Student: The target is a bacterial response regulator: MLIVDDNADAAEMMAMLLSSYGHQVQTAGDAESTLRIANEFVPDVILLDIGLLGTDGHTVARILRRDPRFLGTILIALTGYGSARDRERSLESGFDHHVVKPAQIDQLLALIGTPDE

The starting minibinder is: SRPADAAGAERNAELLQRRIDIFIDLVRRGAPLAAVERQGGEVINAASLLAQYIRFVMRAIPEDEARRNQ

Modelled complex:
């Protein structure tokens, strides 16, 4: 899975938390590196902090949804704002889910599933 | 607990402290309200992530759970 957040500390903390539940996690700090890593790795889940990336986060989601390789990829928008406008824009950009920070790990695991053992 | 778990908890605490230091510096400098509010949100988020990490890595593994994972 791929975590996208321009706050590198938040990305590292989330990655450590998800890794302790058995996920293989990579991080990206901007839209360009997100697209590069997604093309190389083809993640099954992308957690995208759109509050910090702004318009670039929505653009990334639209790009990924137009590419057939990512049809099965779960796109989750993370935001610090629960406004109806932000939520509506996320759905229009192709996000499957919208989660308000701070994200609860049990909620995230329910959306993405546990890794197979 | 295990040394790797303690190191991870310590790393998460360092990252939380870094967010707190940035937040306090903004407050002391009289930074714009939007910047102060944004970093306050990052502190809250980091504290939540640390608490959730500690809950996971420092819990005792239940005997029944360990047996079922064989």
């Amino acid at each position: 899975m791929l975590i996208v957040d321009d706050n590198a500390d938040a990305a590292e903390m989330m990655a450590m938390l998800l890794s302790s539940y058995g996920h293989q996690v990579q991080t990206a700090g901007d839209a360009e590196s997100t697209l590069r890593i997604a093309n190389e790795f083809v993640p099954d889940v992308i957690l995208l902090d759109i509050g910090l990336l702004g318009t670039d986060g929505h653009t990334v989601a639209r790009i990924l949804r137009r590419d057939p390789r990512f049809l099965g990829t779960i796109l989750i928008a993370l935001t610090g704002y629960g406004s109806a406008r932000d939520r509506e824009r996320s759905l229009e950009s192709g996000f499957d889910h919208h989660v308000v920070k701070p994200a609860q790990i049990d909620q995230l695991l329910a959306l993405i599933g546990t890794p197979d053992e | 607990s295990r040394p790797a778990d303690a190191a991870g908890a310590e790393r998460n605490a360092e990252l939380l402290q870094r967010r707190i230091d940035i937040f306090i510096d903004l407050v002391r400098r009289g930074a714009p309200l939007a910047a102060v509010e944004r970093q306050g949100g990052e502190v809250i988020n980091a504290a939540s992530l640390l608490a959730q990490y500690i809950r996971f890595v420092m819990r005792a593994i239940p005997e029944d759970e360990a047996r079922r994972n064989q």

Tutor: Every structure and binding outcome here is computed, not measured.

Student: What happens to predicted binding with R18I, L50Q and Y53I? Binder Arg18 salt-bridges target Asp9, Leu50 grazes target Met13, and Tyr53 rests against target Met16 and Leu17.

Tutor: It gets far weaker, and no reliable complex emerges. Losing both a charge pair and an aromatic ring may be too much.

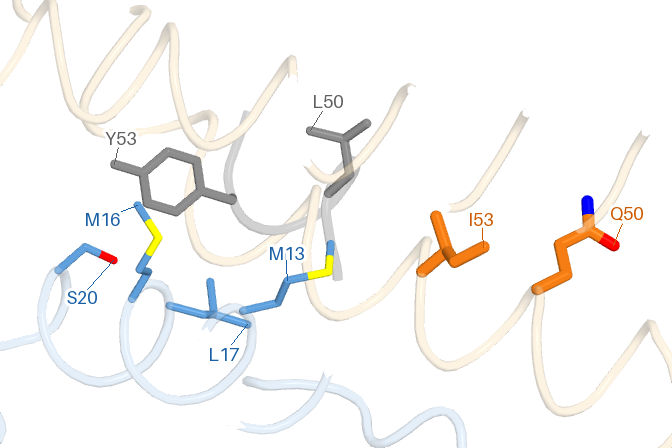
Y53I and L50Q overlaid on the reference near target Met13, Met16 and Leu17, with old side chains gray, new ones orange and target residues blue. Only one of the repeated predictions is pictured each time, with dashes for its possible hydrogen bonds; the text counts only contacts that most of the models share.

Student: Is the N12Y, L16W, R18N mutant predicted to bind worse? In the binder's first helix, Asn12 contacts target Met13, Leu16 skims it, and Arg18 pairs with target Asp9.

Tutor: Yes, far worse, with no dependable placement. Two bulky rings could crowd that methionine, though the lost salt bridge may also matter.

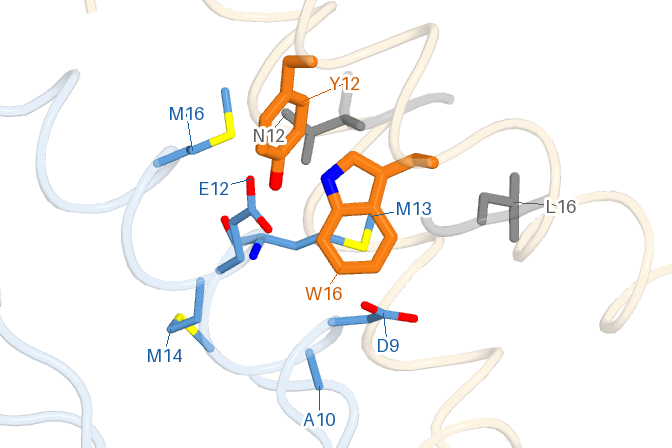
N12Y and L16W overlaid on the reference near target Met13.

Student: True or false: A7R, R19Q and V57L would boost predicted affinity. Binder Ala7 has no steady partner, Arg19 contacts target Asn7 and salt-bridges target Asp9, and Val57 brushes target Ser20.

Tutor: True, it goes up, making this mutant the reference. Gln19 hydrogen-bonds to both target Asn7 and Asp9, while the other two make no lasting contact. An amide may suit this polar spot, but its contribution isn't isolated.

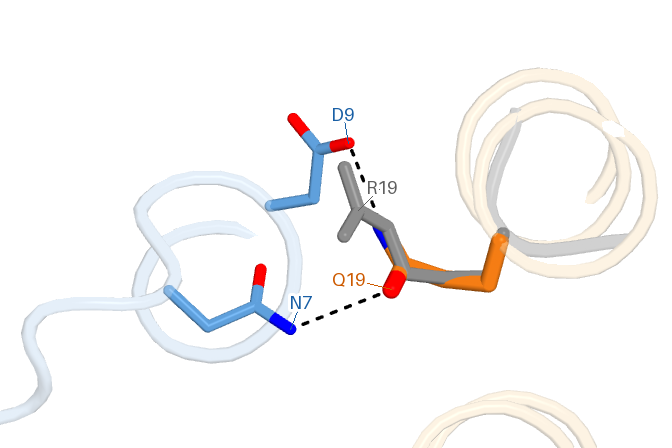
R19Q beside target Asn7 and Asp9.

Student: What about E42A, S48P and Y53L, in the second helix? Binder Glu42 hydrogen-bonds to target Asn7 and pairs with target Lys101, Ser48 meets target Pro102, and Tyr53 covers target Met16 and Leu17.

Tutor: Predicted binding falls sharply, and the docking becomes uncertain. Proline tends to break helices, and the other swaps remove polar bonds and packing surface.

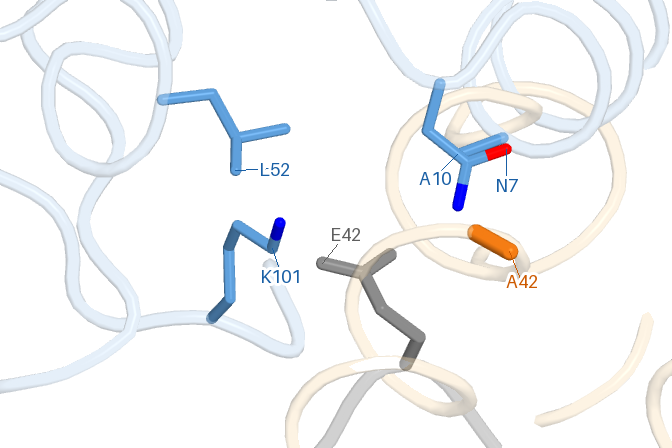
E42A overlaid on the reference near target Asn7 and Lys101.

Student: Should we expect worse binding from S48R and R59K? Binder Ser48 sits against target Pro102, and Arg59 just reaches target Tyr21.

Tutor: Yes, worse. Arg48 still meets the proline, Lys59 has no steady partner, and binder Gln52 adds packing on target Ile105. A long, charged side chain may fit poorly against the proline's loop.

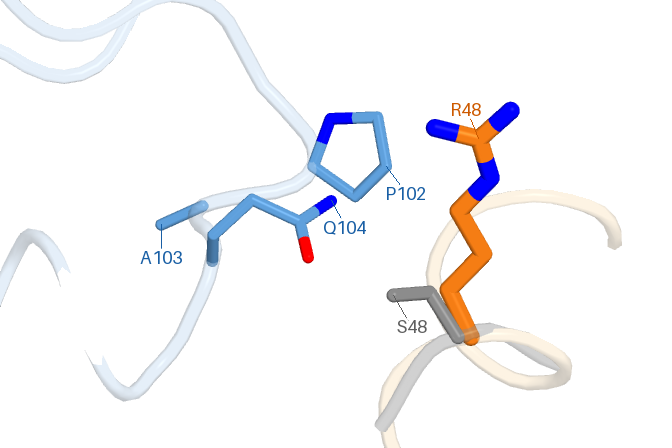
S48R beside target Pro102, Ala103 and Gln104.

Student: True or false: N12F, E42F and R59Y would raise computed affinity. Binder Asn12 touches target Met13, Glu42 bonds with target Asn7 and Lys101 near the like-charged target Asp49, and Arg59 skims target Tyr21.

Tutor: False; it goes down. Phe12 spreads across target Met13, Met16 and Leu17, Phe42 meets target Leu52, and Tyr59 finds no partner. The extra hydrophobic contact may not repay Glu42's lost bonds and binder Tyr53's lost contact with target Met16.

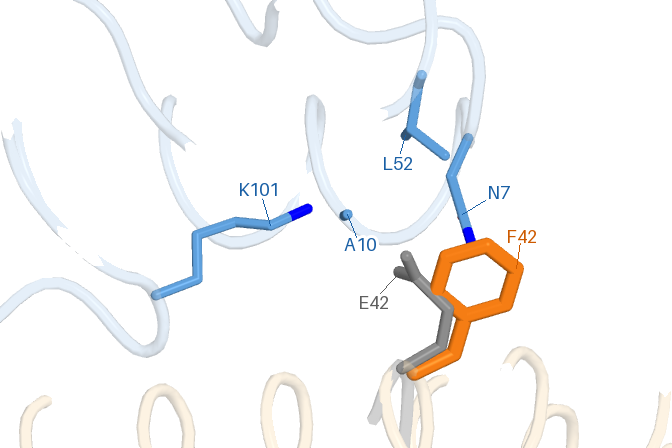
E42F among target Asn7, Leu52 and Lys101.

Student: What do Y53F and D64E do? Binder Tyr53 lies on target Met16 and Leu17, while Asp64 has no stable contact.

Tutor: Predicted binding gets much weaker, with no trustworthy pose. Since position 64 was outside the interface, suspicion falls on the missing tyrosine hydroxyl, although no hydrogen bond to the target explains it.

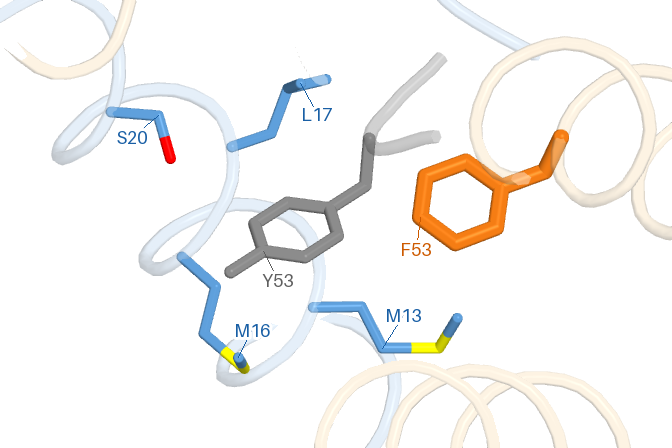
Y53F overlaid on the reference near target Met16 and Leu17.

Student: Will L15S with L50I bind worse in the model? Binder Leu15 lies across target Asp9, Glu12 and Met13, and Leu50 grazes that methionine.

Tutor: Yes, far worse. Ser15 hydrogen-bonds to target Asp9 but loses target Glu12, Ile50 packs against target Met13, and binder Gln52 loses target Gln104. Serine probably covers too little of this helix.

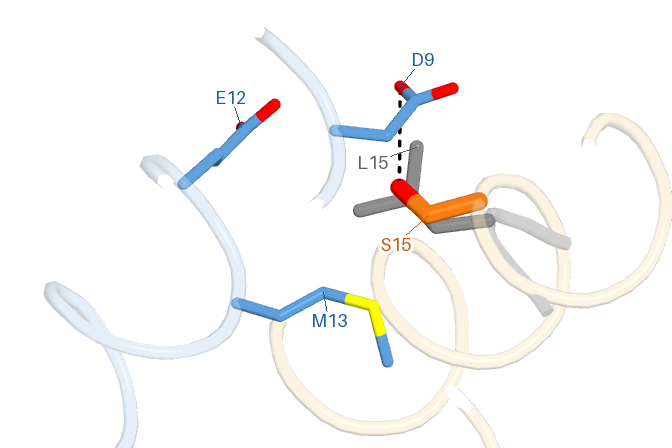
L15S beside target Asp9, Glu12 and Met13.

Student: True or false: E37R, G41D and R55E would boost predicted affinity. None of these second-helix binder positions steadily touches the target.

Tutor: False; it stays about level, so the reference stands. Only Asp41 reaches the target, brushing Tyr81. These charges probably lie too far out to matter much.

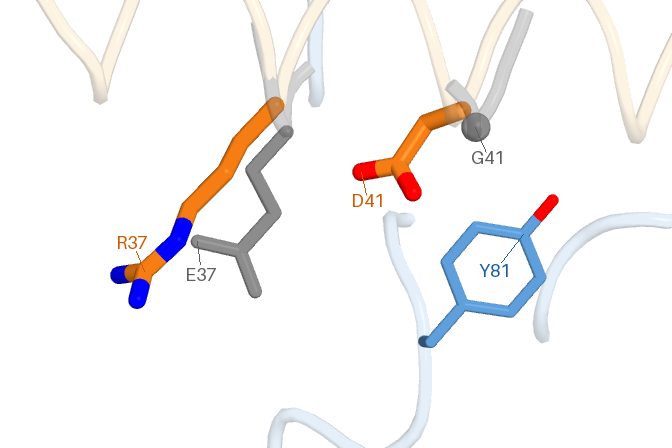
G41D and E37R with target Tyr81.

Student: What happens with V27I and L50F? Binder Val27 has no regular target contact, and Leu50 lightly touches target Met13.

Tutor: Predicted binding improves, and this becomes the reference. Ile27 stays clear and Phe50 still only grazes the methionine, so contacts don't explain the gain. Perhaps the binder's helices pack together better.

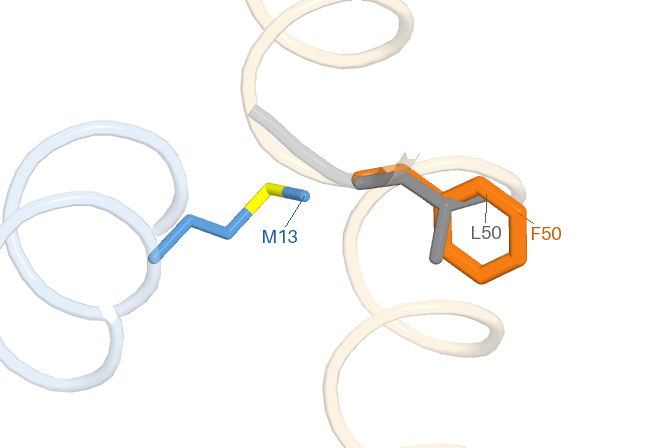
L50F beside target Met13.

Student: Is the A46V, Y53L, R67E mutant expected to bind worse? Binder Ala46 nestles against target Met13, Tyr53 covers target Met16 and Leu17, and Arg67 has no steady partner.

Tutor: Yes, much worse, without a convincing complex. Branched valine may crowd the methionine, while leucine offers less surface than tyrosine.

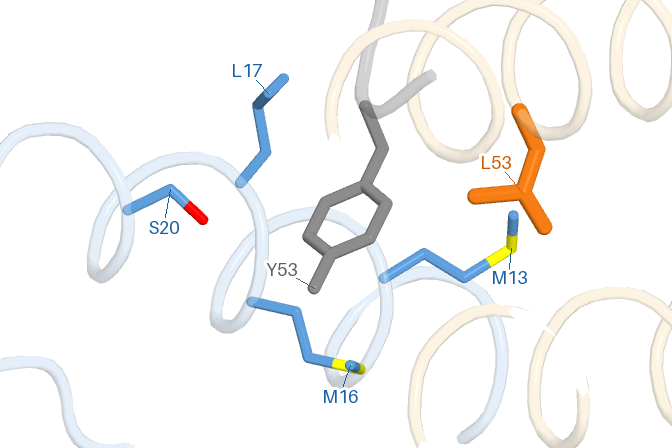
Y53L overlaid on the reference near target Met13, Met16 and Leu17.

Student: True or false: N12I with Y53L would lift modelled affinity. Binder Asn12 meets target Met13, and Tyr53 meets target Met16 and Leu17.

Tutor: False; it drops. Yet Leu53 keeps both partners, Ile12 touches target Met13 and Met16, and binder Ser48 gains a hydrogen bond to target Gln104. Leucine can thus occupy this site, though perhaps less snugly than tyrosine.

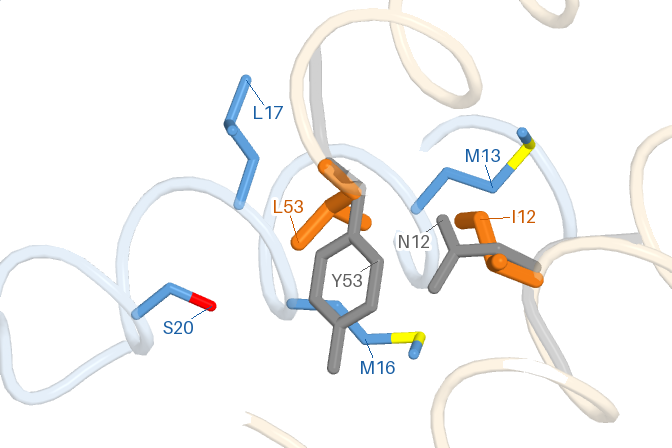
Y53L and N12I beside target Met13, Met16 and Leu17.

Student: How does predicted binding respond to L15R and L49M? Binder Leu15 spans target Asp9, Glu12 and Met13, and Leu49 presses on target Met13 and Met14.

Tutor: It gets weaker. Both keep their partners and Met49 adds target Ala10, but binder Arg11 loses its salt bridge to target Glu12 and its packing on target Met16. Arg15 may repel its fellow arginine one turn away.

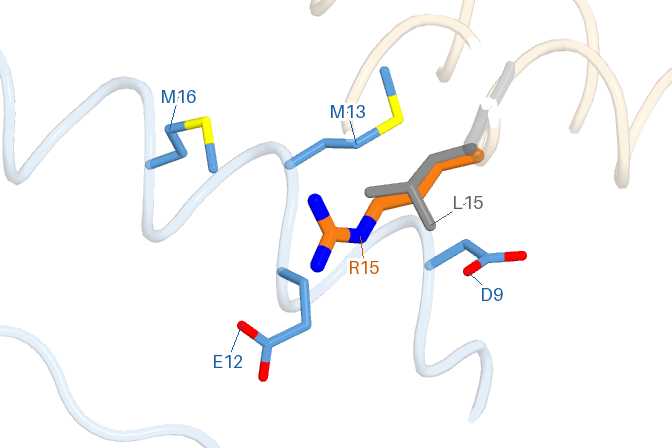
L15R beside target Asp9, Glu12, Met13 and Met16.

Student: Would A9L, N12S and Q19E make computed binding worse? Binder Ala9 has no steady contact, Asn12 leans on target Met13, and Gln19 hydrogen-bonds to target Asn7 and Asp9.

Tutor: Yes, far worse. Leu9 finds no partner, Ser12 only skims target Met13, and Glu19 keeps just the bond to target Asn7. Nearby contacts shift, and binder Glu42 loses its salt bridge to target Lys101. Repulsion between Glu19 and target Asp9 is a plausible cause.

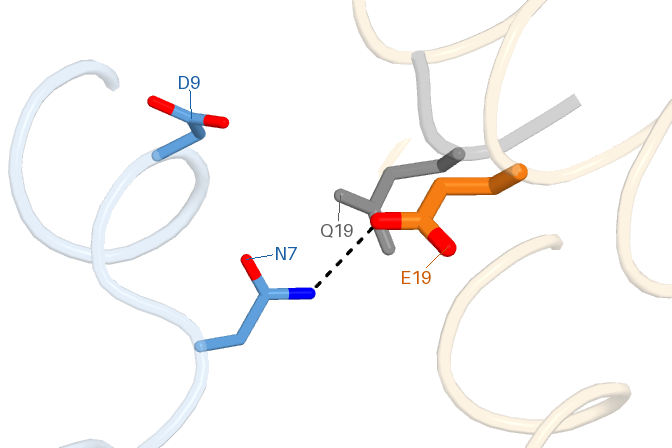
Q19E beside target Asn7 and Asp9.

Student: True or false: E42Q and Y53F would increase predicted affinity. Binder Glu42 bonds with target Asn7 and Lys101, and Tyr53 rests on target Met16 and Leu17.

Tutor: False; it falls steeply, leaving no credible pose. One swap removes a charge and the other a hydroxyl. Phe53 appearing in another such loss strengthens the suspicion against it.

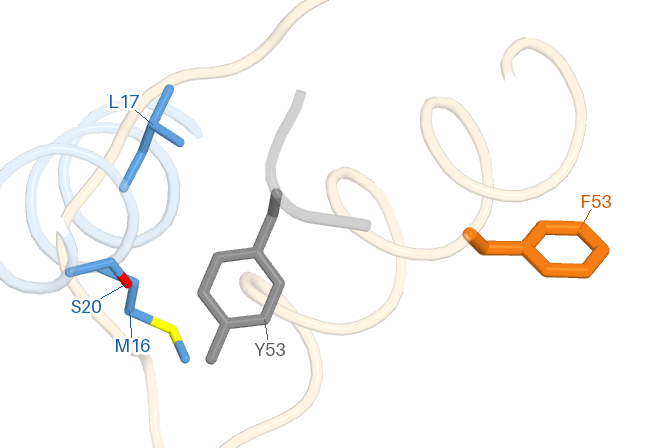
Y53F overlaid on the reference near target Met16, Leu17 and Ser20.

Student: What if we go with R59K and P62A? Toward the binder's tail, neither Arg59 nor Pro62 now holds a target contact.

Tutor: Predicted binding improves, giving a new reference. Neither new residue engages the target steadily, so the interface offers no explanation. Replacing proline might stabilize the end of the helix.

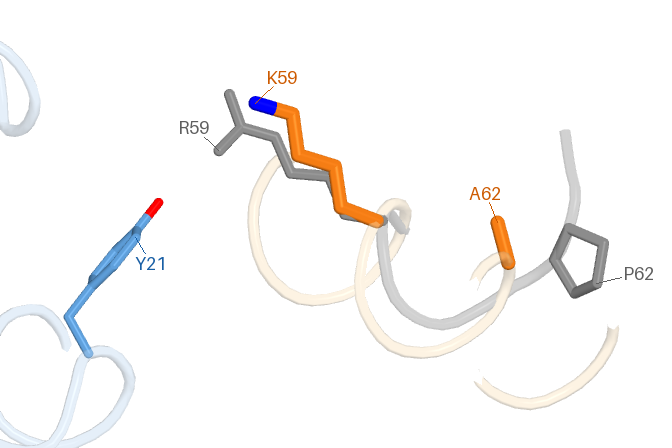
R59K and P62A with target Tyr21.

Student: Is the Q52Y, Y53F, F56R mutant predicted to bind worse? Binder Gln52 contacts target Leu17 and Gln104 and hydrogen-bonds to the backbone of target Ala103 and Ile105. Tyr53 covers target Met16 and Leu17, and Phe56 covers target Ser20 and Tyr21.

Tutor: Yes, far worse, and its placement is unreliable. Tyrosine probably cannot reproduce the amide's backbone bonds, and arginine replaces a packing ring with a charge.

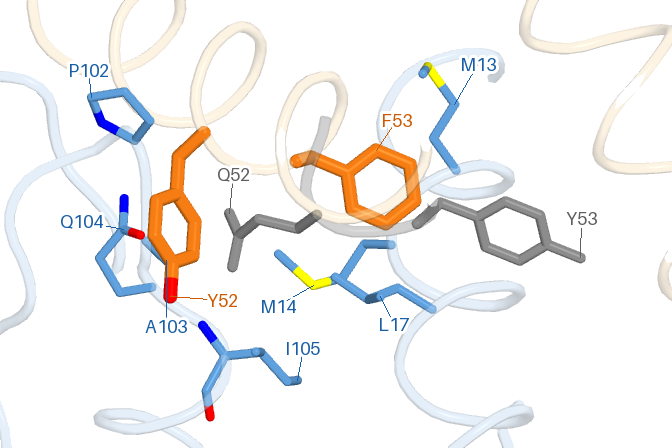
Q52Y and Y53F overlaid on the reference near target Leu17, Ala103 and Ile105.

Student: Which design is best overall?

Tutor: The reference carrying A7R, R19Q, V27I, L50F, V57L, R59K and P62A, predicted to bind far better than the start: SRPADARGAERNAELLQRQIDIFIDLIRRGAPLAAVERQGGEVINAASLFAQYIRFLMKAIAEDEARRNQ

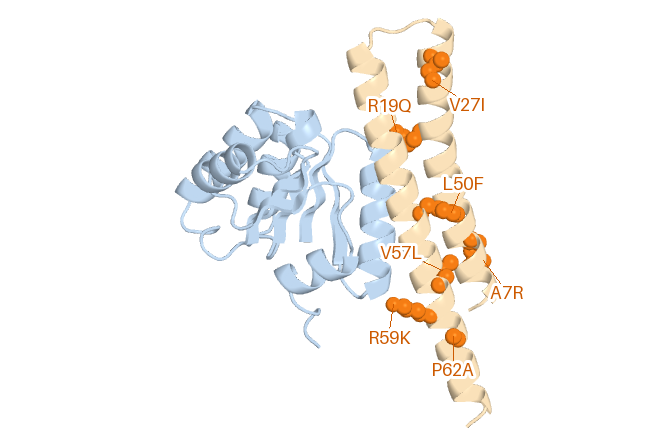
The final complex, with the target pale blue, the binder pale orange and changed side chains as orange spheres.

Student: So what does this target want from a binder?

Tutor: The predictions favor hydrophobic cover for the target helix running from Met13 to Tyr21, supplied by binder Leu15, small Ala46, Leu49, Tyr53 and Phe56, with Asn12 alongside. Every mutant replacing Tyr53 fares worse, though always with other swaps present.

Around that patch, they favor matched polar groups. Binder Arg11 and Arg18 pair with target Glu12 and Asp9, respectively. Neutral Gln19 bonds to target Asn7 and Asp9, and Glu42 to target Asn7. Along the target's loop, small binder Ser48 meets Pro102, and Gln52 grips the backbone of Ala103 and Ile105.

With the caveat that swaps come in groups, the predictions argue against an acid at binder position 19, serine or arginine at 15, proline or arginine at 48, and trading polar bonds for hydrophobic bulk. They favor keeping the central contacts and refining the positions around them.